User: The target is a DUF2625 domain-containing protein from Eubacteriales.
Target sequence: MKSEMLLKELNIKENVWFFKDTDNKIIEDFKNKYDMFKDKFFYDQFINSGGFIVDNWIRIYGCGILNVVEKNILYNKDNYVDILIGEDILGGLFALKNEYVYYYAPDSNEWENLEIYYTQFLNWILNSPDNVNKFYQYFRWNNWKKDCKNIKITEGILFYPLLQFEYDIEKRSKKVISIDELIRLNLRL
Starting binder, the first template: GPPLTAKEIVHSAFEDMGVGNPANQTEDEGLDIYLILLLKEHLAKLQAELKEAKESGDEAKAAETEKQIAEVKQQIADLTVELEALAKKRAQ

Predicted structure:
Amino acid sequence: MKSEMLLKELNIKENVWFFKDTDNKIIEDFKNKYDMFKDKFFYDQFINSGGFIVDNWIRIYGCGILNVVEKNILYNKDNYVDILIGEDILGGLFALKNEYVYYYAPDSNEWENLEIYYTQFLNWILNSPDNVNKFYQYFRWNNWKKDCKNIKITEGILFYPLLQFEYDIEKRSKKVISIDELIRLNLRL
Amino acid sequence: GPPLTAKEIVHSAFEDMGVGNPANQTEDEGLDIYLILLLKEHLAKLQAELKEAKESGDEAKAAETEKQIAEVKQQIADLTVELEALAKKRAQ
């Protein structure tokens, strides 16, 4: 019921690109792999959506086009986190570990515990755009909203100099590349 | 002072939204708070749509929008009661 309420509200939210369609094979694989989480809100949400994108920047996985199972097979092989739940166009990753949301920061190449639950994480990314801007303040350039409208869901942005080096974001060169290439670069795979 | 950590930035969002410290809330409370905020945003949009429908004389649109407003208000009220009950349960 609350997952249905959430998904209805996401479907009408102007800064959200919501993917309604799910894939039964992905749902089956998800249920088999993550049965231990079957009573958690994120589990119910993930099996009932294909994922969604906030401001063309943060992508939350699901059992469809933003394929949570595939991303976890590729990028959580060592099971360091419980489940990868999303990414951003910088190739940063969001995950759940011991019920808290963690962020893998492409500038530090380290996991950082945000010490919020999944439901609080949703509130933050969807209802706090000024604070999300502050979180990304060193990586969002002035024209980022317009530029990110053209980024495909399979793509991210590689910056030069690389984000681990201090540099004015407005002066970095930008290149659109595969999000999977970018994630592999950030994880050093 | 030193720059804020990612955690500190994220936690400050909840004070800025006026919804309290996330460290003092359960996951279920977080869900209800989140849904209430989403529904309040939806309500504000519906109220703007109602105003425009009335100004343009579109009576059918106004009636449908008023029905949607009543439904969203009821959802907010129900979640608010539940959130209060969850907060009481946590304090026990």
């Amino acid at each position: 019921m609350k997952s249905e309420m959430l998904l209805k509200e996401l479907n009408i939210k102007e800064n959200v690109w919501f993917f309604k369609d799910t894939d039964n094979k992905i749902i089956e694989d998800f249920k088999n792999k993550y049965d231990m989480f079957k009573d958690k809100f994120f589990y119910d949400q993930f099996i009932n959506s294909g994922g969604f994108i906030v401001d063309n920047w943060i992508r939350i996985y699901g059992c469809g086009i933003l394929n949570v199972v595939e991303k976890n097979i590729l990028y959580n092989k060592d099971n360091y986190v419980d489940i990868l739940i999303g990414e951003d166009i910088l190739g940063g990753l969001f995950a759940l570990k011991n019920e808290y949301v963690y962020y893998y920061a492409p500038d530090s190449n380290e996991w950082e515990n945000l010490e919020i639950y999944y439901t609080q994480f949703l509130n933050w990314i969807l209802n706090s755009p000024d604070n999300v801007n502050k979180f990304y303040q060193y990586f969002r350039w002035n024209n980022w909203k317009k530029d990110c409208k053209n980024i495909k869901i399979t793509e991210g942005i590689l910056f030069y100099p690389l984000l681990q080096f201090e540099y004015d974001i407005e002066k970095r060169s930008k290149k659109v590349i595969s999000i999977d290439e970018l994630i592999r670069l950030n994880l050093r795979l | 002072g030193p720059p804020l950590t990612a955690k500190e930035i994220v936690h400050s969002a909840f004070e800025d939204m006026g919804v309290g410290n996330p460290a003092n809330q359960t996951e279920d409370e977080g869900l209800d708070i989140y849904l209430i905020l989403l529904l309040k945003e939806h309500l504000a949009k519906l109220q703007a749509e109602l105003k425009e429908a009335k100004e343009s004389g579109d009576e059918a649109k106004a009636a449908e929008t008023e029905k949607q407003i009543a439904e969203v208000k009821q959802q907010i009220a129900d979640l608010t009661v539940e959130l209060e009950a969850l907060a009481k349960k946590r304090a026990q």
Every complex and every effect on binding discussed here is computed from modelled structures, and none has been tested in the lab.
First, E82D. E82 is on the binder's helix 3 and forms a salt bridge with the target's K2. Is this mutation bad news for binding?

Model: No, the prediction is neither good nor bad: the mutant ranks about level with the template, which stays as it was. D82 still forms the salt bridge with the target's K2. Aspartate is shorter than glutamate but carries the same negative charge, which is probably why so little changes.

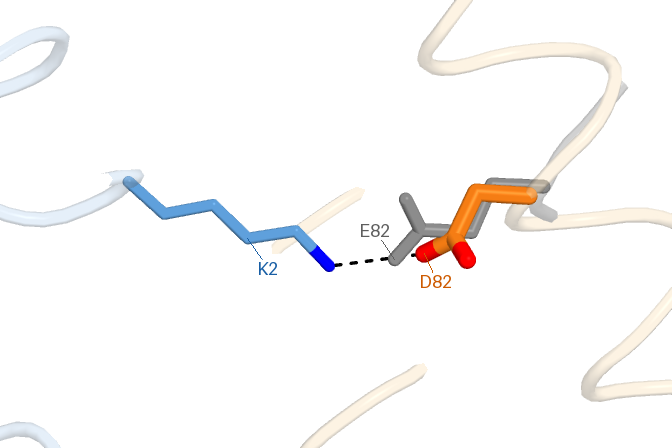
Close-up of E82D, with the old side chain in gray, the new one in orange and the target's K2 in blue. These views use one predicted model apiece and draw its polar contacts as dashes; the text goes by what most predictions agree on, which may be fewer bonds.

User: Identify the impact of N21D+Q25H+E82D on binding strength. In the template, N21 sits in the loop between helices 1 and 2 with no steady target contact, Q25 in the same loop hydrogen-bonds to the target's Q120, and E82 pairs with K2.

Model: Predicted binding strength increases, so this triple mutant becomes the new template. The contacts don't explain the gain. D21 still touches nothing steadily, H25 only grazes the target's Y117 and Q120 where Q25 had a hydrogen bond, and D82 keeps its salt bridge. E82D alone was neutral, so the benefit more likely involves N21D, Q25H or the combination, but nothing here separates them.

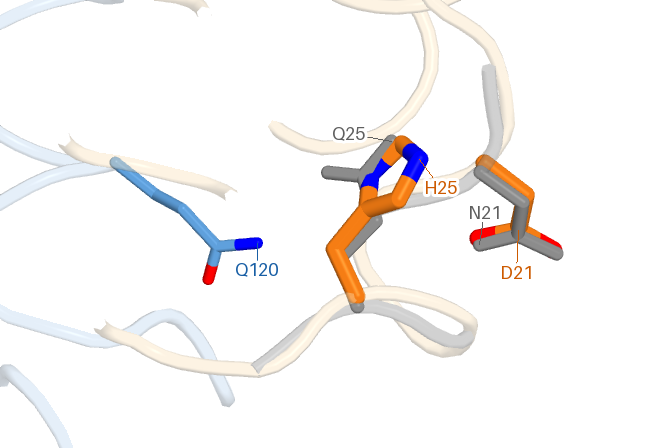
Close-up of Q25H and N21D, with the target's Q120.

User: Would the F14T+L31Q+L35W mutant be preferred over this new template? F14, on helix 1, lies against the target's Q120, N123 and W124. On helix 2, L31 covers K2, F41 and T119 and makes a backbone hydrogen bond to T119, while L35 rests on K2, M5 and L6.

Model: No, the template is predicted to bind far better, and it is kept. The model finds no reliable way to dock this mutant, so there are no new contacts to compare. F14T and L31Q both replace greasy side chains with polar ones, which probably weakens the hydrophobic contact, though the share owed to each of the three mutations is unknown.

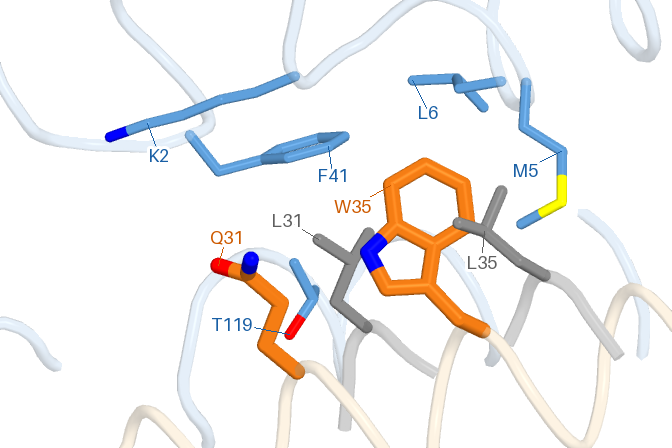
Close-up of L35W and L31Q, with the target's K2, M5, L6, F41 and T119.

User: Would the E27A mutant outcompete the template? E27 opens helix 2. It forms a salt bridge with the target's K40, lies against Y117 and T119, and makes a backbone hydrogen bond to T119. It also sits near E99, a like charge.

Model: No, it would plausibly lose, according to the model, and the template stays. A27 keeps the backbone hydrogen bond to T119 and some contact with Y117, but the salt bridge with K40 is gone, and L31 nearby loses its own backbone hydrogen bond to T119. The likely reason is the missing negative charge opposite K40; escaping E99 doesn't make up for it.

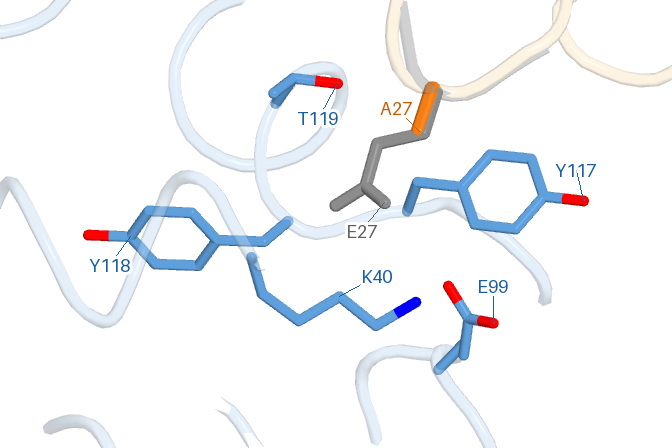
Close-up of E27A, with the target's K40, E99, Y117, Y118 and T119.

User: How's binding affected by A13M+T26L+L39S? A13, on helix 1, sits against the target's N131. T26, in the loop, only brushes Y117, and L39, on helix 2, rests on E9.

Model: Negatively, and by a large margin in the prediction, so the template is unchanged. M13 reaches more of the target, touching W124, N131, V132, K134 and F135. Yet two neighbors lose their hydrogen bonds to N131: the one from I9's backbone and the one from S12. L26 still just brushes Y117, and S39 has no steady contact. Perhaps the bulkier M13 disturbs the fit of helix 1, but the three mutations came together and can't be told apart.

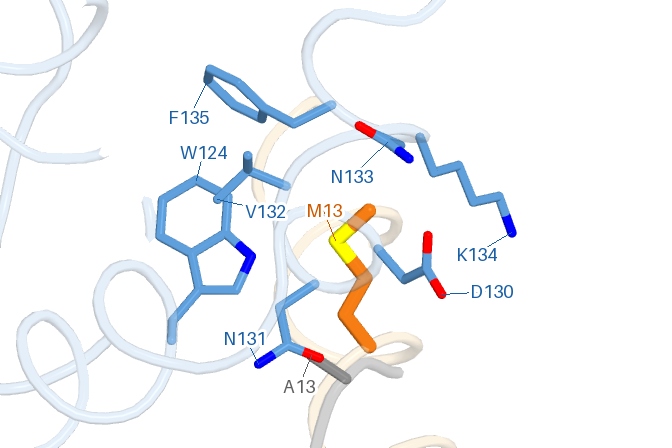
Close-up of A13M, with the target's W124, D130, N131, V132, N133, K134 and F135.

User: Is H11K+P22S+E27W bad news for the binder? H11, on helix 1, hydrogen-bonds to the backbone of the target's L114 and E115. P22, in the loop, touches I116 and makes a backbone hydrogen bond to Q120. E27 has its salt bridge with K40.

Model: Yes, it's bad news: the mutant is predicted to be far worse, and the template is kept. No trustworthy docked arrangement comes out of the model, so the new side chains can't be assigned contacts. W27, like A27 before it, has no charge to offer K40, which probably contributes. How much H11K and P22S add is unresolved.

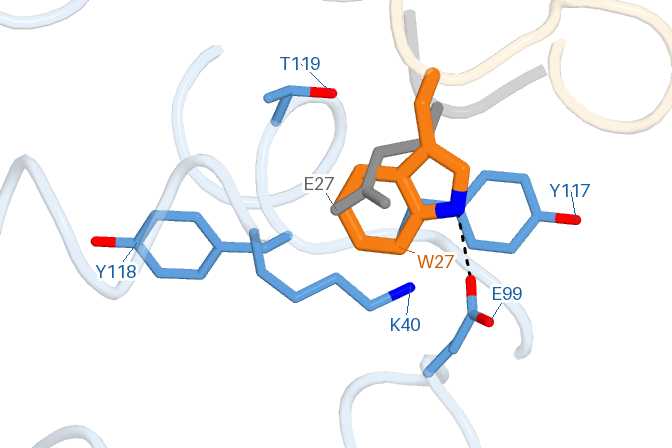
Close-up of E27W, with the target's K40, E99, Y117, Y118 and T119.

User: Identify the impact of H11Y+S12N+A13P, three neighbors on helix 1. H11 bonds to the backbone of L114 and E115, S12 hydrogen-bonds to the target's N131, and A13 sits against N131.

Model: Predicted binding strength decreases sharply, and the template stands. Again the model can't place the mutant on the target with any confidence. P13 is a natural suspect, since proline tends to break or kink a helix and this one lines up several contacts. That is an inference; the other two mutations may matter as well.

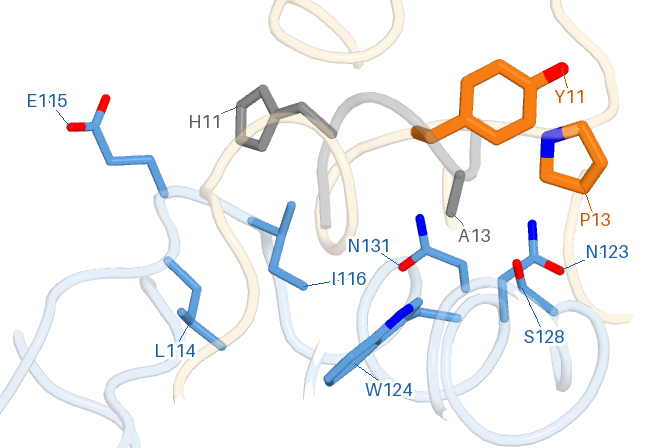
H11Y and A13P laid onto the template's pose, with the target's L114, E115, I116, N123, W124, S128 and N131.

User: Would the G30A mutant be preferred over the template? G30 is on helix 2 and just skims the target's T119 and Q120.

Model: No, the template is predicted to bind better and is carried on. A30 now rests against Q120, but E27 loses its contact with T119, and L31 loses its backbone hydrogen bond to the same residue. The mutation adds only a methyl group, so the likely problem is that helix 2 runs too close to the target here to take extra bulk.

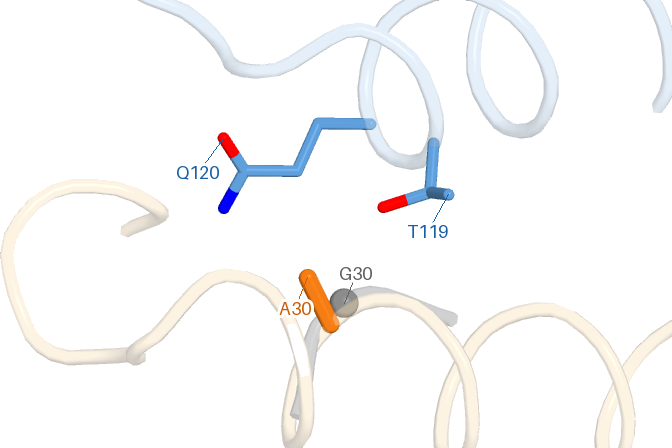
Close-up of G30A, with the target's T119 and Q120.

User: Would A13Q+E27N+H42Y outcompete it? A13 touches the target's N131, E27 pairs with K40, and H42, on helix 2, hydrogen-bonds to E9 and lies against E9 and I12.

Model: No, plausibly it would lose, on the computed ranking, so the template remains. Q13 gains hydrogen bonds to W124 and to the backbone of N131, and N27 gains some to T119. Against that, Y42 has no steady contact, the salt bridge with K40 is gone, and I9 and S12 lose their hydrogen bonds to N131. Neutral asparagine can't replace glutamate's charge, which probably accounts for part of the loss, but not demonstrably all of it.

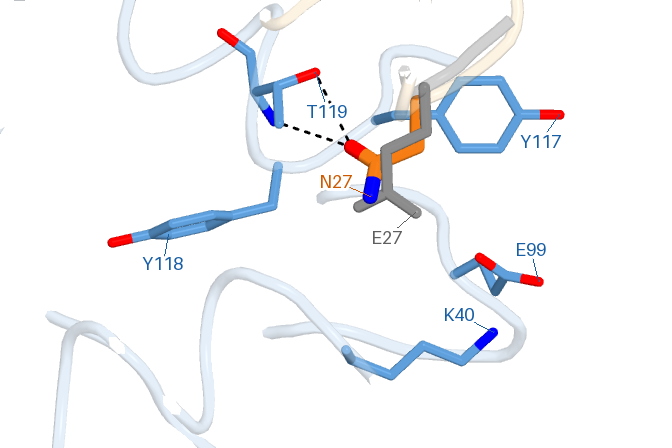
Close-up of E27N, with the target's K40, E99, Y117, Y118 and T119.

User: How's binding affected by N24D? N24 is in the loop before helix 2, without a steady target contact.

Model: It isn't, really: the model ranks the two about equal, and the template stays. D24 has no steady contact either. The residue lies away from the target, so the added negative charge probably has little to act on.

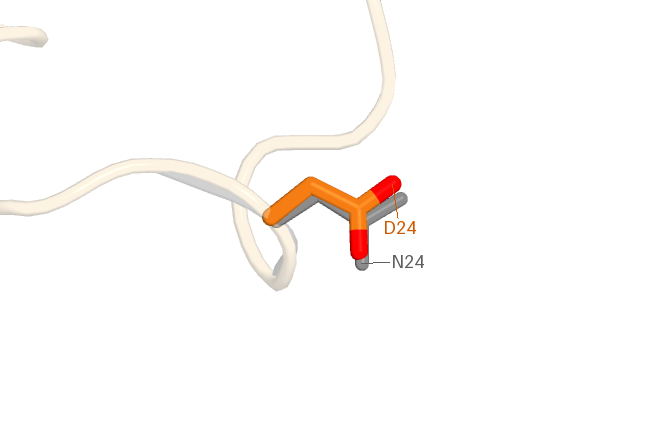
Close-up of N24D, where no target residue is near enough to be drawn.

User: Is Q75A bad news? Q75, on helix 3, rests on the target's M5.

Model: No, neither good nor bad: predicted binding is about the same, with the template unchanged. A75 merely grazes M5. The contact given up was a small one at the edge of the interface, which is likely why trimming it costs so little.

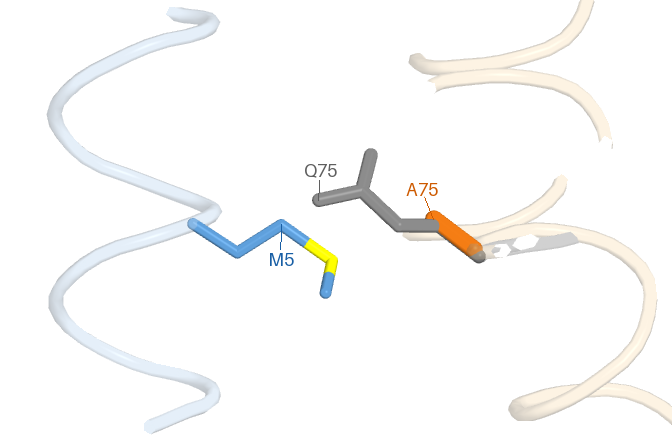
Close-up of Q75A, with the target's M5.

User: Identify the impact of I9L+E27M+L79R. I9, on helix 1, makes a backbone hydrogen bond to the target's N131 and lies against K134 and F135. E27 pairs with K40, and L79, on helix 3, skims K2 and M5.

Model: Predicted binding strength decreases greatly, and the template is kept. L9 still covers K134 and F135 but lacks the backbone bond to N131. M27 touches Y117 and keeps its backbone bond to T119, without the salt bridge. R79 only skims M5. Elsewhere, D16 picks up a hydrogen bond to N131 while S12 loses one, and L31 loses its contact with K2 and its bond to T119. The uncharged M27 is a probable contributor, as with the other replacements at 27, but the three mutations aren't separated.

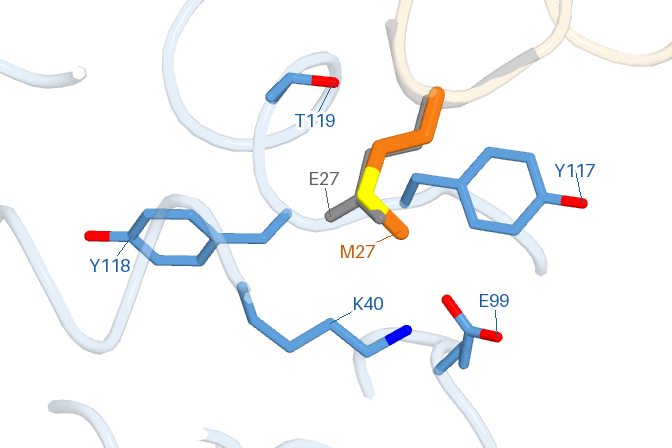
Close-up of E27M, with the target's K40, E99, Y117, Y118 and T119.

User: Would the Y34E mutant be preferred over the template? Y34, in the middle of helix 2, lies against the target's L6, L122, N123 and L126.

Model: Yes, it is predicted to bind far better, and it becomes the new template. E34 gives up L6 but still touches L122 and L126, and its side chain hydrogen-bonds to N123, both side chain and backbone, and to N127. Around it, G30 gains a backbone hydrogen bond to N123, L37 reaches N127, and F14 trades W124 for I116. The likely reason is that a charged, polar side chain satisfies these asparagines in a way tyrosine doesn't.

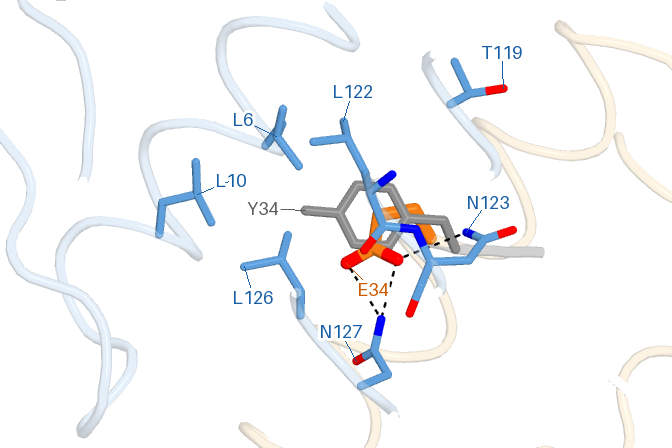
Close-up of Y34E, with the target's L6, L10, T119, L122, N123, L126 and N127.

User: Would K7D+E34W+H42N outcompete this new template? K7, on helix 1, forms a salt bridge with the target's E115 and also touches L114. E34 has its bonds to N123 and N127, and H42 its bond to E9.

Model: No, plausibly it would lose, and by a wide margin in the prediction, so the template stays. D7 now places a negative charge near E115. W34 lies against L6, L122, N123 and L126 but makes no hydrogen bonds, and G30 loses its own to N123. N42 keeps the bond to E9 but not the contact with I12. Swapping attraction for repulsion at E115 and losing the polar contacts at 34 both probably hurt, in unknown proportion.

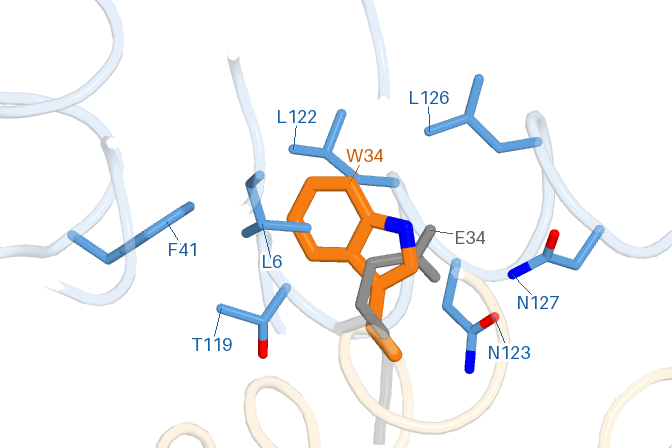
Close-up of E34W, with the target's L6, F41, T119, L122, N123, L126 and N127.

User: How's binding affected by L38K? L38, on helix 2, rests on the target's E9 and K13.

Model: Negatively, with a large predicted loss, so the template is unchanged. K38 still touches E9 and K13 and gains a hydrogen bond to N127, but it sits close to K13, a like charge. E34 and G30 also lose their hydrogen bonds to the backbone of N123 and to N123, respectively. Repulsion from K13 is the likeliest cause.

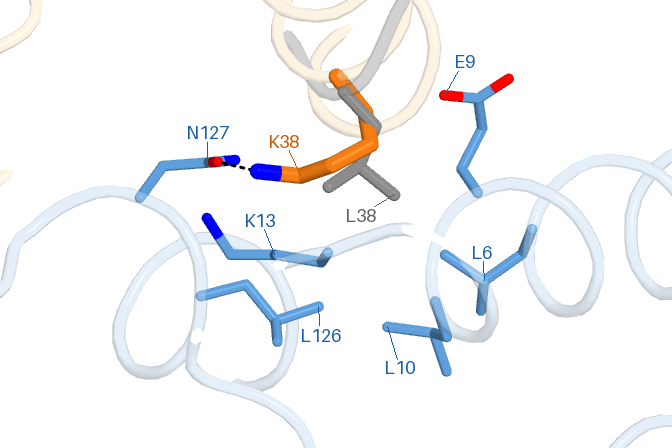
Close-up of L38K, with the target's L6, E9, L10, K13, L126 and N127.

User: Is Q75L bad news for the binder? Q75 rests on M5, as before.

Model: No, neither good nor bad: the model ranks it about the same, and the template stays. L75 only skims M5, so this edge position again seems to matter little. Oddly, E34 and G30 lose their hydrogen bonds to N123 in this model without any predicted penalty, and the contacts don't explain that.

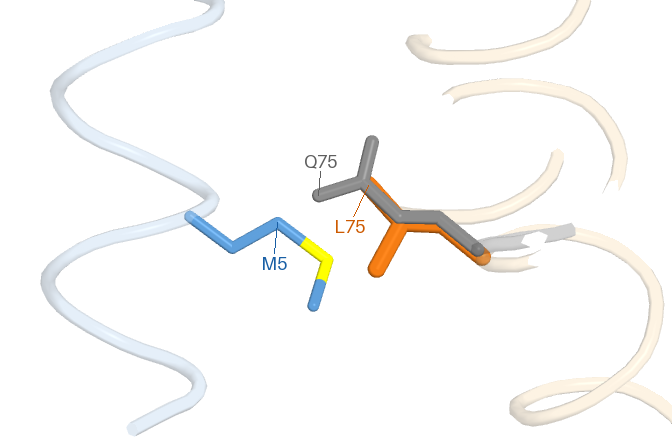
Close-up of Q75L, with the target's M5.

User: Which design ends up best?

Model: The Y34E mutant, which carries N21D, Q25H, Y34E and E82D relative to the start and is predicted to bind far better than it.
Best design: GPPLTAKEIVHSAFEDMGVGDPANHTEDEGLDIELILLLKEHLAKLQAELKEAKESGDEAKAAETEKQIAEVKQQIADLTVDLEALAKKRAQ

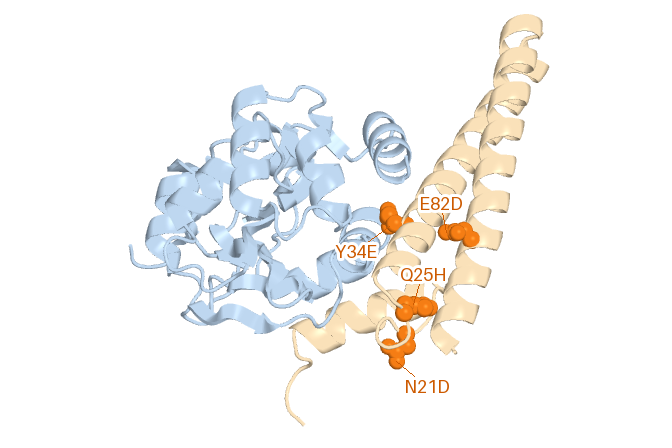
The whole final complex, target in pale blue and binder in pale orange, with the side chains that differ from the start shown as orange spheres.

User: So what does this target want from a binder?

Model: The predictions favor two helices that match the target's charges and polar groups as well as its greasy patches. The clearest position is 34, where glutamate facing N123 and N127 ranks far above tyrosine; tryptophan there also did badly, though in company. Position 27 wants a negative charge for K40: alanine alone was worse, and every mutant with tryptophan, asparagine or methionine there lost too. Position 38 should stay greasy, since a lysine beside K13 is costly, and position 30 should stay glycine.

Other advice is less certain, because the mutations came in groups. Keep K7 opposite E115, keep helix 1 intact with a small residue at 13, and keep F14, L31 and L35 as they are. Positions 24, 75 and 82 tolerated the changes tried, provided 82 stays acidic to pair with K2. The loop changes N21D and Q25H are worth keeping, although their benefit has no clear explanation. Above all, avoid placing like charges together, and don't count new contacts as gains if neighboring ones are lost.